The target is a metallo-beta-lactamase domain-containing protein from Pseudomonadota.

Target sequence: MNITHIRNATQIIHYAGKRFLIDPMLADKGAWPGFPGTARSELRNPLVELPFSRDKIVDVDAVIVTHTHDDHWDAAAIAAIPKTLPVFAQHEADAALLRSQGFQDLRLLSADSEFAGVRLQKTTSGQHGSDRTYAVPAMAERLGEACGVVFRHPQEKTLWLVGDTIWRDDIAADLLKLRPDVVVLNAGYAHVIGFGPIIMGKEDLLNVHFTLPEAKIMAIHLEAVNHCLVSREEMRQYALDNQIADVVSIPQDGETVVY

Starting nanobody, numbered sequentially along the chain: QVQLVESGGGLVQAGGSLRLSCAASGSTISNLDLGWYRQAPGKQREVVATSLLEDITGYADSVKGRFTISRDNDKNTVDLQMNNLKPEDTADYYCRAYKFTPGGGFKEYWGQGTQVTVSS

In silico complex, binder last:
């Protein structure tokens, strides 16, 4: 397989001869405002330009939308993605939203979903913020449910896109149960003011490595949206300081990593 | 179009108090996520306090315990009560509103700002 990192959580995954577009945030730099109530919300998103044209990015076999926050599914993606492409959604509510936006081939991620011989196993481990955050019903509603995806095929290494979550015991349990060869972490340390982090940060590279030392780690969701407080340089320095740089990849926008 | 007009800025001695007000027109504040931001001379603009729908509030660490954000739905205003003011609170203060739009985006609106100067 190879993974071409586009921007934020947006990636093109070439897996078993198929191309998957993940969590497309396709707007021009500065097109929409910073997330309300988050750190550095005075900045406009996306913070950086796309590395490729939208026409090139959307030339894929299927789309996977883990959830519909604007940094994973924006107005530019709705406009640019052909309505006839297969689109996988985390659950029926998101599928209904995407159908209302004109998409004609909506599929659900499940424990046994697949596309063209590629298994796409939904994971529900994790949480998009602390238990204290989710104890506030309005915050739990805004943040939504955790959604990850495991890619499996006999000709490929096993890949886990963990999705938007903080580090938790159930993530550690799923690492040991699933034993992925490659783990992609949304690790930009996004913060909601008054509630703290809502995704992983740099220290969680080490938490994953201690749990499953054989796994390769890719850190993404960096330097592209206002509320992500960890830079690629900080992430790289952390990996070096903790002697895990040889199992950690921190792709630049437009970079392809082969596994 | 949402329009925002700030008021209540001025000169105050350290340890004093000010109340900033942001009057909204073109929408009710009950449909908006709201915030107060500031920009000190030569510095980047920063978030000070937020008031999301359902009365979810957040404060920057530098103002926590001293500043209080509140809504007045009858006056269609969002206010910032600033207590125990310090010279480092000297800045232009801006009101911001966010409105969800169909198609998965926010529209943002800014006021023109109000100047706060805290003298020692």
């Amino acid at each position: 397989m190879n993974i071409t990192h586009i921007r934020n959580a947006t990636q093109i995954i070439h897996y078993a001869g198929k191309r998957f577009l993940i969590d497309p945030m396709l707007a021009d730099k500065g097109a929409w405002p910073g997330f309300p109530g988050t750190a550095r919300s005075e900045l406009r998103n996306p913070l950086v330009e796309l590395p490729f044209s939208r026409d090139k990015i959307v030339d894929v076999d299927a789309v996977i939308v883990t959830h519909t926050h604007d940094d994973h599914w924006d107005a530019a993606a709705i406009a640019a993605i052909p309505k006839t492409l297969p689109v996988f959604a985390q659950h029926e509510a998101d599928a209904a939203l995407l159908r209302s936006q004109g998409f004609q081939d909506l599929r659900l991620l499940s424990a046994d979903s697949e596309f063209a011989g590629v298994r796409l196993q939904k994971t529900t481990s994790g949480q998009h913020g602390s238990d204290r955050t989710y104890a506030v019903p309005a915050m739990a509603e805004r943040l939504g449910e955790a959604c990850g995806v495991v890619f499996r095929h006999p000709q490929e290494k096993t890949l886990w896109l963990v999705g938007d979550t903080i580090w938790r015991d159930d993530i550690a349990a799923d690492l040991l149960k699933l034993r992925p060869d490659v783990v992609v972490l949304n690790a930009g340390y996004a913060h909601v003011i008054g509630f703290g982090p809502i995704i992983m940060g740099k220290e969680d590279l080490l938490n994953v490595h201690f749990t499953l030392p054989e796994a390769k780690i890719m850190a993404i969701h960096l330097e592209a949206v206002n509320h992500c407080l960890v830079s690629r340089e900080e992430m790289r320095q952390y990996a070096l300081d903790n002697q895990i740089a040889d199992v950690v990849s921190i792709p630049q926008d437009g970079e392809t990593v082969v596994y | 179009q949402v329009q925002l007009v700030e008021s209540g800025g001025g000169l105050v001695q350290a340890g004093g108090s000010l109340r900033l007000s942001c009057a909204a027109s073109g929408s009710t504040i009950s449909n908006l996520d709201l915030g107060w931001y500031r920009q000190a001379p030569g510095k980047q603009r920063e978030v000070v306090a937020t008031s999301l729908l359902e009365d979810i509030t957040g404060y920057a660490d530098s103002v926590k315990g001293r500043f209080t954000i509140s809504r007045d739905n009858d006056k269609n205003t969002v206010d910032l009560q600033m207590n125990n003011l310090k010279p480092e609170d000297t800045a232009d203060y801006y009101c911001r509103a966010y409105k969800f739009t169909p198609g998965g985006g926010f529209k943002e609106y800014w006021g023109q700002g109000t100047q706060v100067t805290v003298s020692s």

All structures and binding outcomes here are computed predictions, not measurements.

## Round 1

What happens with T101L and K107V, at CDR3 positions where the binder makes no steady contact with the target?

Result: Predicted affinity rises sharply, and both substitutions are kept. L101 stays off the target, V107 grazes target P33, and binder F106 gains packing against target G34. The loop may settle better, but these small changes do not explain so large a gain.

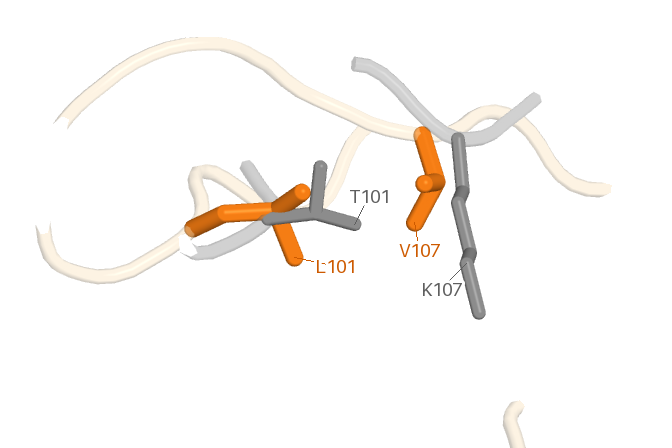
K107V and T101L, with old side chains gray and new ones orange; target residues, otherwise blue, are too distant to appear. Only one of the repeated predictions is pictured each time, with dashes for its possible hydrogen bonds; the text counts only contacts that most of the models share.

## Round 2

In the binder's CDR2, E54 rests against target A138. What does E54G do?

Result: The modelled interaction gets stronger, and G54 is carried forward. Glycine only brushes A138, so added contact is not the explanation. Its backbone freedom may suit this loop.

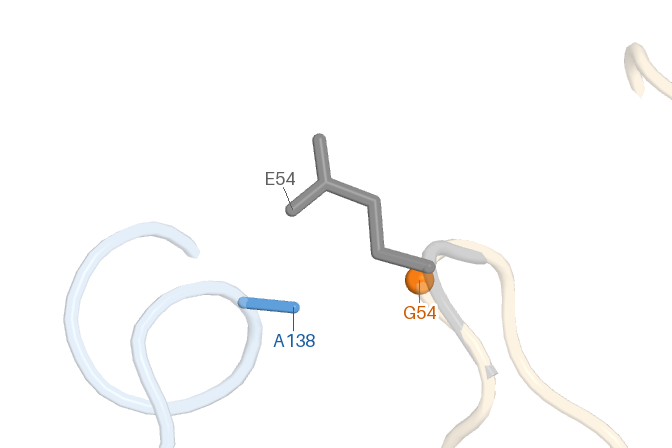
E54G beside target A138.

## Round 3

How does G105S fare, replacing a CDR3 glycine that lightly touches target D70?

Result: It underperforms the best design so far in silico, so G105 stays. Serine finds no lasting partner on the target, and the loop may need glycine's flexibility or small size.

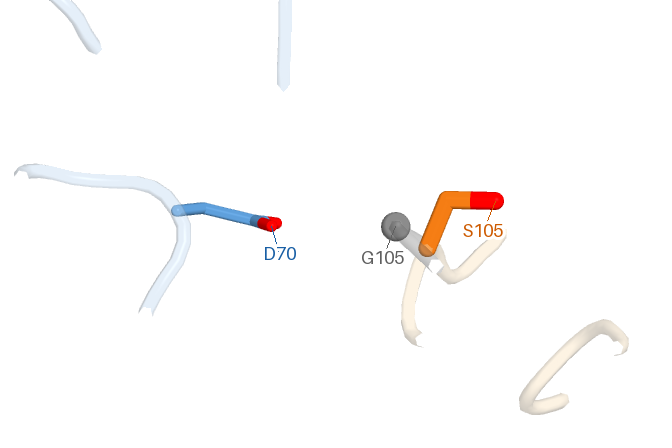
G105S with target D70.

## Round 4

Binder T50 lies against target G37, while binder F100 skims target P36 and R142. What follows from T50N and F100P?

Result: Predicted affinity is essentially unchanged, and neither is adopted. N50 still meets G37, P100 loses touch with the target, and binder F106 leaves target G34 and F35. Those lost contacts appear dispensable in this combination.

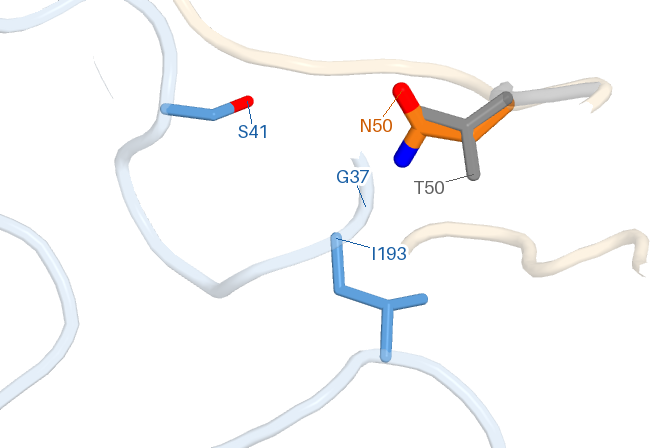
T50N among target G37, S41 and I193.

## Round 5

Binder I56 nestles against target A138, M139 and F195, and binder R96 hydrogen-bonds to the backbone of target S41. What if I56W and R96Q are made together?

Result: The modelled interaction gets much weaker, and the pair is dropped. W56 meets target G194 and F195 but leaves A138 and M139, while Q96 holds no steady contact. Tryptophan may be too bulky for this hydrophobic patch, though the lost hydrogen bond could matter as much.

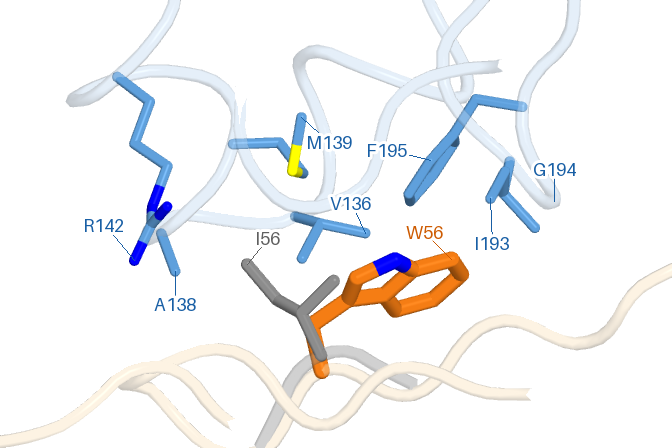
I56W with target V136, A138, M139, R142, I193, G194 and F195.

## Round 6

In CDR3, Y98 hydrogen-bonds to target G34's backbone and leans on target P36. Binder E108 contacts target P33 and forms a salt bridge with target R44. What do Y98H and E108D bring?

Result: The predicted effect is positive, making this the best design so far. Both new residues preserve those contacts, while binder F100 gains packing with target P36 and binder F106 with target D70. Smaller side chains may let CDR3 sit closer, although neither substitution can be credited alone.

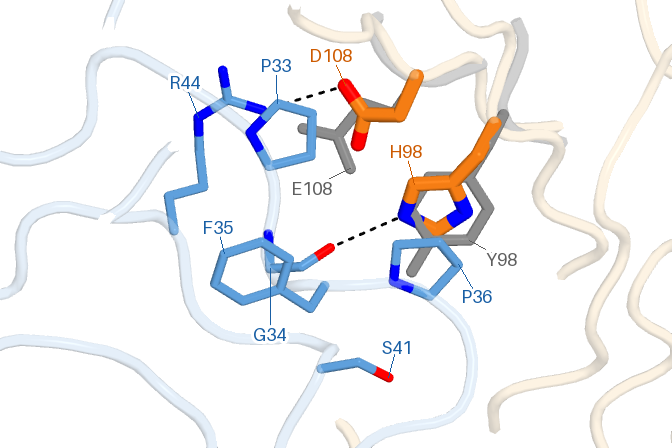
Y98H and E108D near target P33, G34, P36 and R44.

## Round 7

Binder H98 contacts target G34 and P36, and binder F106 spreads across target W32 through P36 and D70. How do H98Y and F106K compare?

Result: Predicted affinity falls steeply, and both are discarded. The pose shifts, and Y98 hydrogen-bonds to the backbone of target G37 instead of G34. K106 keeps W32 and P33 and forms a salt bridge with D70, while binder L53 loses its backbone hydrogen bond to target R142. The new charge pair seemingly cannot offset the rearrangement.

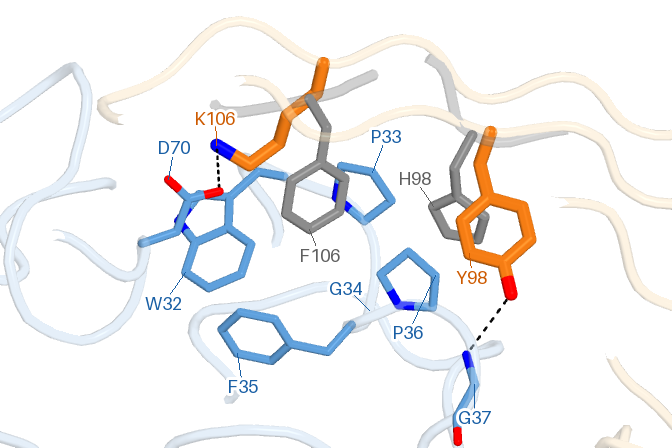
F106K and H98Y with target W32 through G37 and D70.

## Round 8

What comes of Y59M and F100T, where binder Y59 grazes target I193 and binder F100 sits against target P36?

Result: The predicted effect is negative, so neither stays. M59 still grazes I193, but T100 disengages. Target G34 loses its contacts with binder H98 and F106 while gaining a hydrogen bond from binder R96, and binder L53 releases target R142. Removing the ring may loosen CDR3, although F100P was tolerated in round 4, leaving the cause uncertain.

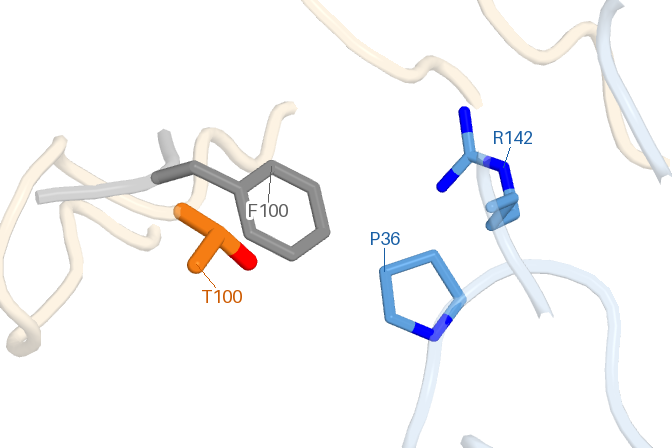
F100T near target P36 and R142.

## Round 9

The binder's F106 ring covers target W32 through P36 and D70. What does F106S do by itself?

Result: The modelled interaction holds about level, and F106 is retained. Serine trades that packing for a hydrogen bond to D70. Binder R96 replaces H98 in bonding to target G34, binder H98 meets target P33, and binder L53 and F100 lose contacts. The new interactions may compensate, so a broadly packed ring need not be essential.

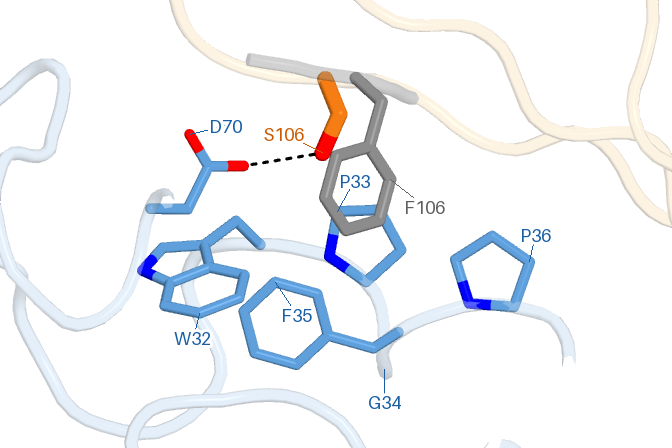
F106S with target W32 through P36 and D70.

## Round 10

Binder T50 adjoins target G37, and binder F100 adjoins target P36. What is the effect of T50I with F100Y?

Result: Predicted affinity falls, and the pair is set aside. I50 adds contact with target I193, and Y100 hydrogen-bonds to target R142. However, backbone hydrogen bonds from binder V47 to target E42 and from binder L53 to R142 disappear, perhaps outweighing the gains.

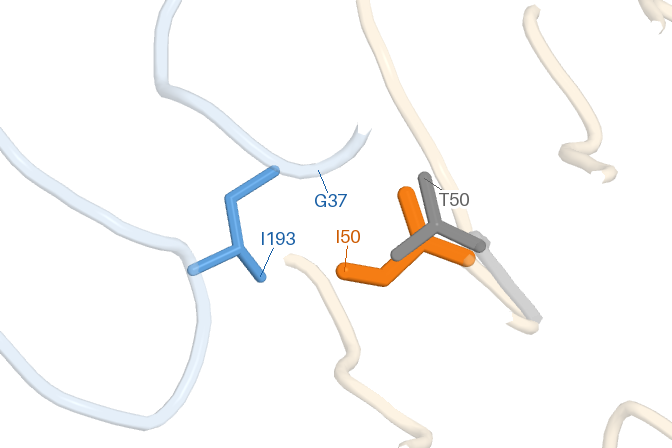
T50I beside target G37 and I193.

## Round 11

Binder L53 makes a backbone hydrogen bond to target R142, and binder F106 spans target W32 through P36 and D70. How do L53F and F106W perform?

Result: They underperform in silico and are not kept. F53 lies against R142 without the hydrogen bond. W106 bonds to P33's backbone but gives up G34 and D70, and binder F100 comes off P36. Either larger ring may disturb the fit.

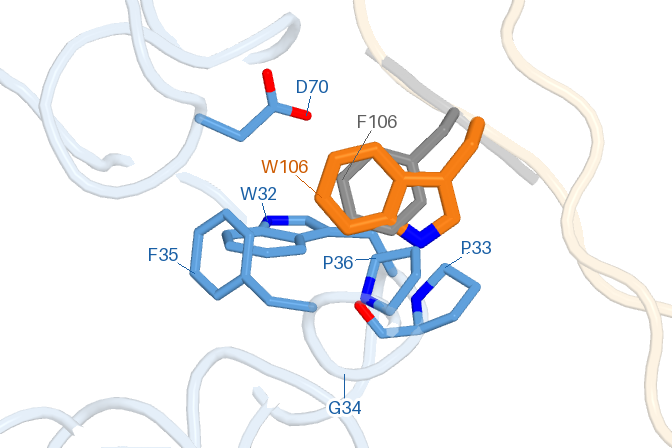
F106W alongside target W32 through P36 and D70.

## Round 12

What about T50R with F106W, changing the binder threonine at target G37 and the ring over target W32 through P36 and D70?

Result: The predicted effect is strongly negative, and both are rejected. The binder cannot be placed reliably, so there are no contacts to interpret. A long, charged arginine may not fit beside G37, but that is conjecture.

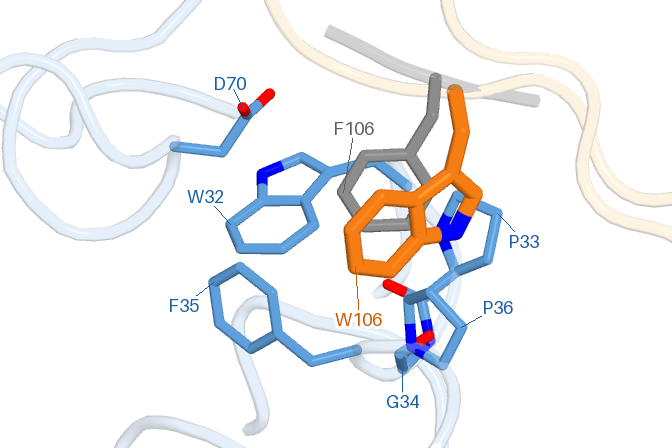
F106W, overlaid on the earlier design's pose, with target W32 through P36 and D70.

## Round 13

Binder G58 and Y59 each just brush target I193. Where do G58P and Y59D lead?

Result: The modelled interaction gets weaker, leaving the best design so far unchanged. P58 presses against I193, which D59 still brushes and binder V47 leaves. Binder I56 and F100 gain contacts, while L53 and F106 lose some. Proline may constrain CDR2, or aspartate may be unwelcome beside hydrophobic I193.

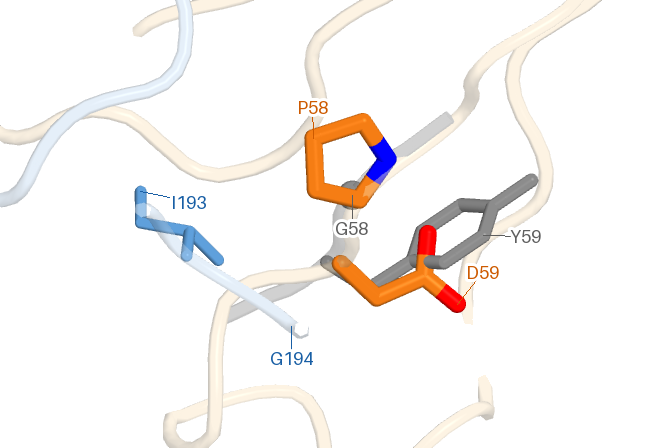
G58P and Y59D near target I193 and G194.

## Round 14

Binder R96 bonds to target S41's backbone, while binder D108 touches target P33 and pairs with target R44. What do R96Y and D108N change?

Result: Predicted affinity falls a long way, and neither is retained. Y96 only skims target G34, and neutral N108 keeps P33 without the salt bridge. Binder H98 and F100 also lose contacts. Removing the S41 and R44 links probably contributes, in unknown proportions.

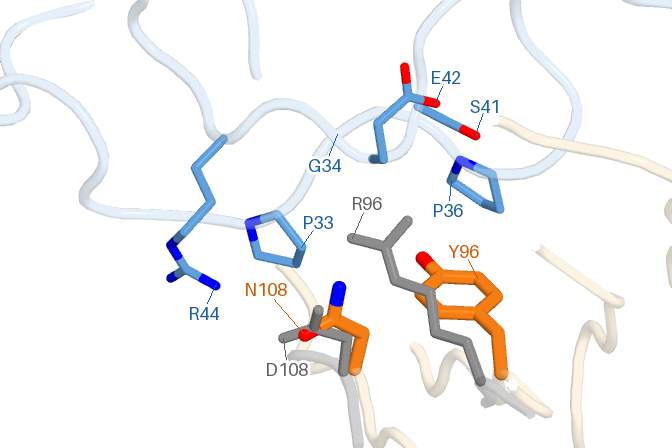
R96Y and D108N with target P33, G34, S41 and R44.

## Round 15

Binder D55 has no regular target partner, whereas binder D108 engages target P33 and R44. How does D55G with D108E turn out?

Result: This variant underperforms in silico, so both aspartates remain. G55 stays unengaged and E108 preserves the packing and salt bridge, but binder F100 leaves target P36 and binder F106 leaves target D70. These contacts arrived in round 6, suggesting that the shorter acid helps position CDR3, though D55G may also matter.

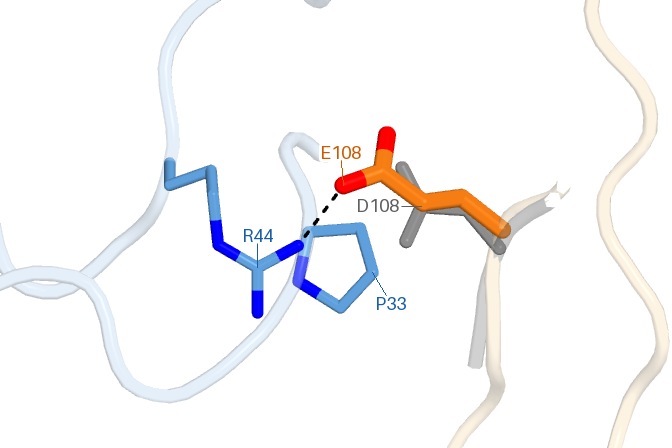
D108E beside target P33 and R44.

## Round 16

What happens with I56L and D108G, given that binder I56 meets target A138, M139 and F195, and binder D108 meets target P33 and R44?

Result: Predicted affinity falls, and the substitutions are dropped. L56 keeps A138 and M139 but misses F195. G108 grazes P33 and cannot form a salt bridge. Binder W110 gains contact with target E42, while binder L53, H98 and F100 lose contacts. Either the altered branching or the missing charge could be responsible.

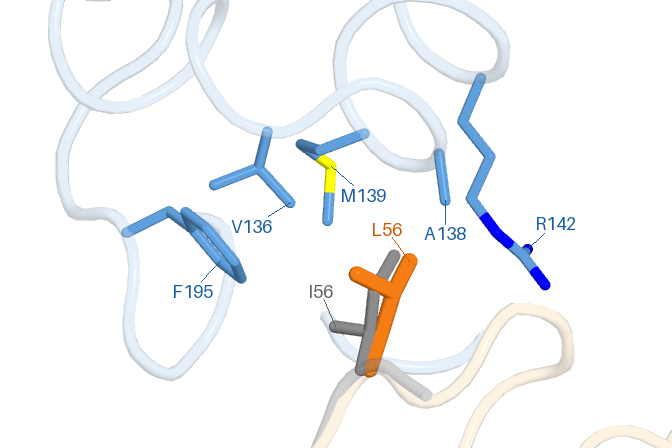
I56L among target V136, A138, M139, R142 and F195.

## Round 17

Binder Y59 lightly contacts target I193, and binder D108 holds target P33 and R44. How do Y59I and D108Y fare?

Result: The modelled interaction becomes far weaker, and neither is adopted. I59 keeps the light contact, while Y108 lies against P33 and R44 and hydrogen-bonds to the latter. Binder L53, H98 and F100 again lose contacts. A bulky neutral ring is probably a poor replacement for the compact acid, though Y59I may share the cost.

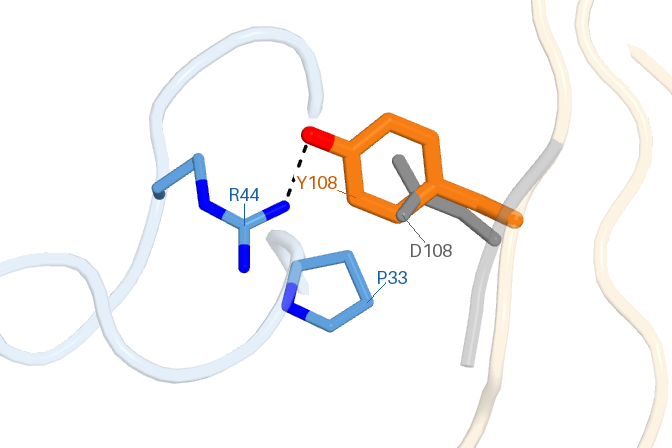
D108Y with target P33 and R44.

## What does this target want from a binder?

The best design overall comes from round 6 and carries E54G, Y98H, T101L, K107V and E108D. It far outperforms the starting nanobody in silico, with a confidently predicted interface.

Final sequence: QVQLVESGGGLVQAGGSLRLSCAASGSTISNLDLGWYRQAPGKQREVVATSLLGDITGYADSVKGRFTISRDNDKNTVDLQMNNLKPEDTADYYCRAHKFLPGGGFVDYWGQGTQVTVSS

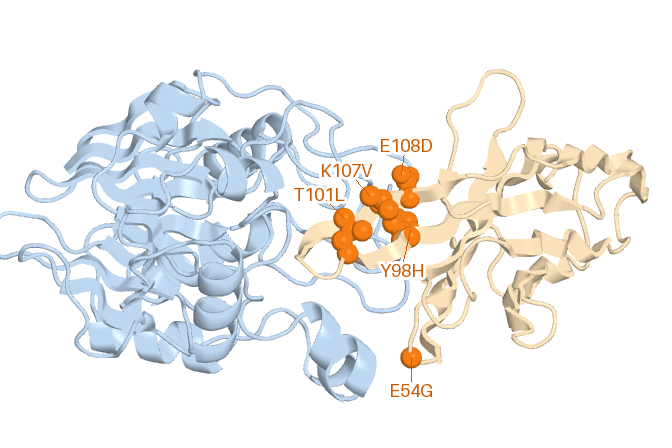
The final complex, with the target pale blue, the binder pale orange and side chains that differ from the start as orange spheres.

The predictions favor a CDR3 fitted along the target's W32 to G37 loop. That means a short acid at binder position 108 facing target R44, arginine at 96 bonding to target S41, and histidine at 98 meeting target G34 and P36. Binder F100 and F106 add ring packing, although serine does about as well at 106. Leucine at 101 and valine at 107 are favored as a pair despite little direct contact, and glycine is preferred at 54 and 105.

Elsewhere, the models favor isoleucine at binder position 56 against target A138, M139 and F195, and a small polar residue at 50 beside target G37. Binder D33, L52 and the L53 backbone engage target R142, while framework Y37, R45 and V47 gather around target E42. Of these last residues only L53 is varied, so their preferences remain open.

The predictions argue against removing the charge at binder position 96 or 108, and against adding bulk at 50, 53, 56 or 106. These warnings come from paired substitutions, so each position's share is uncertain.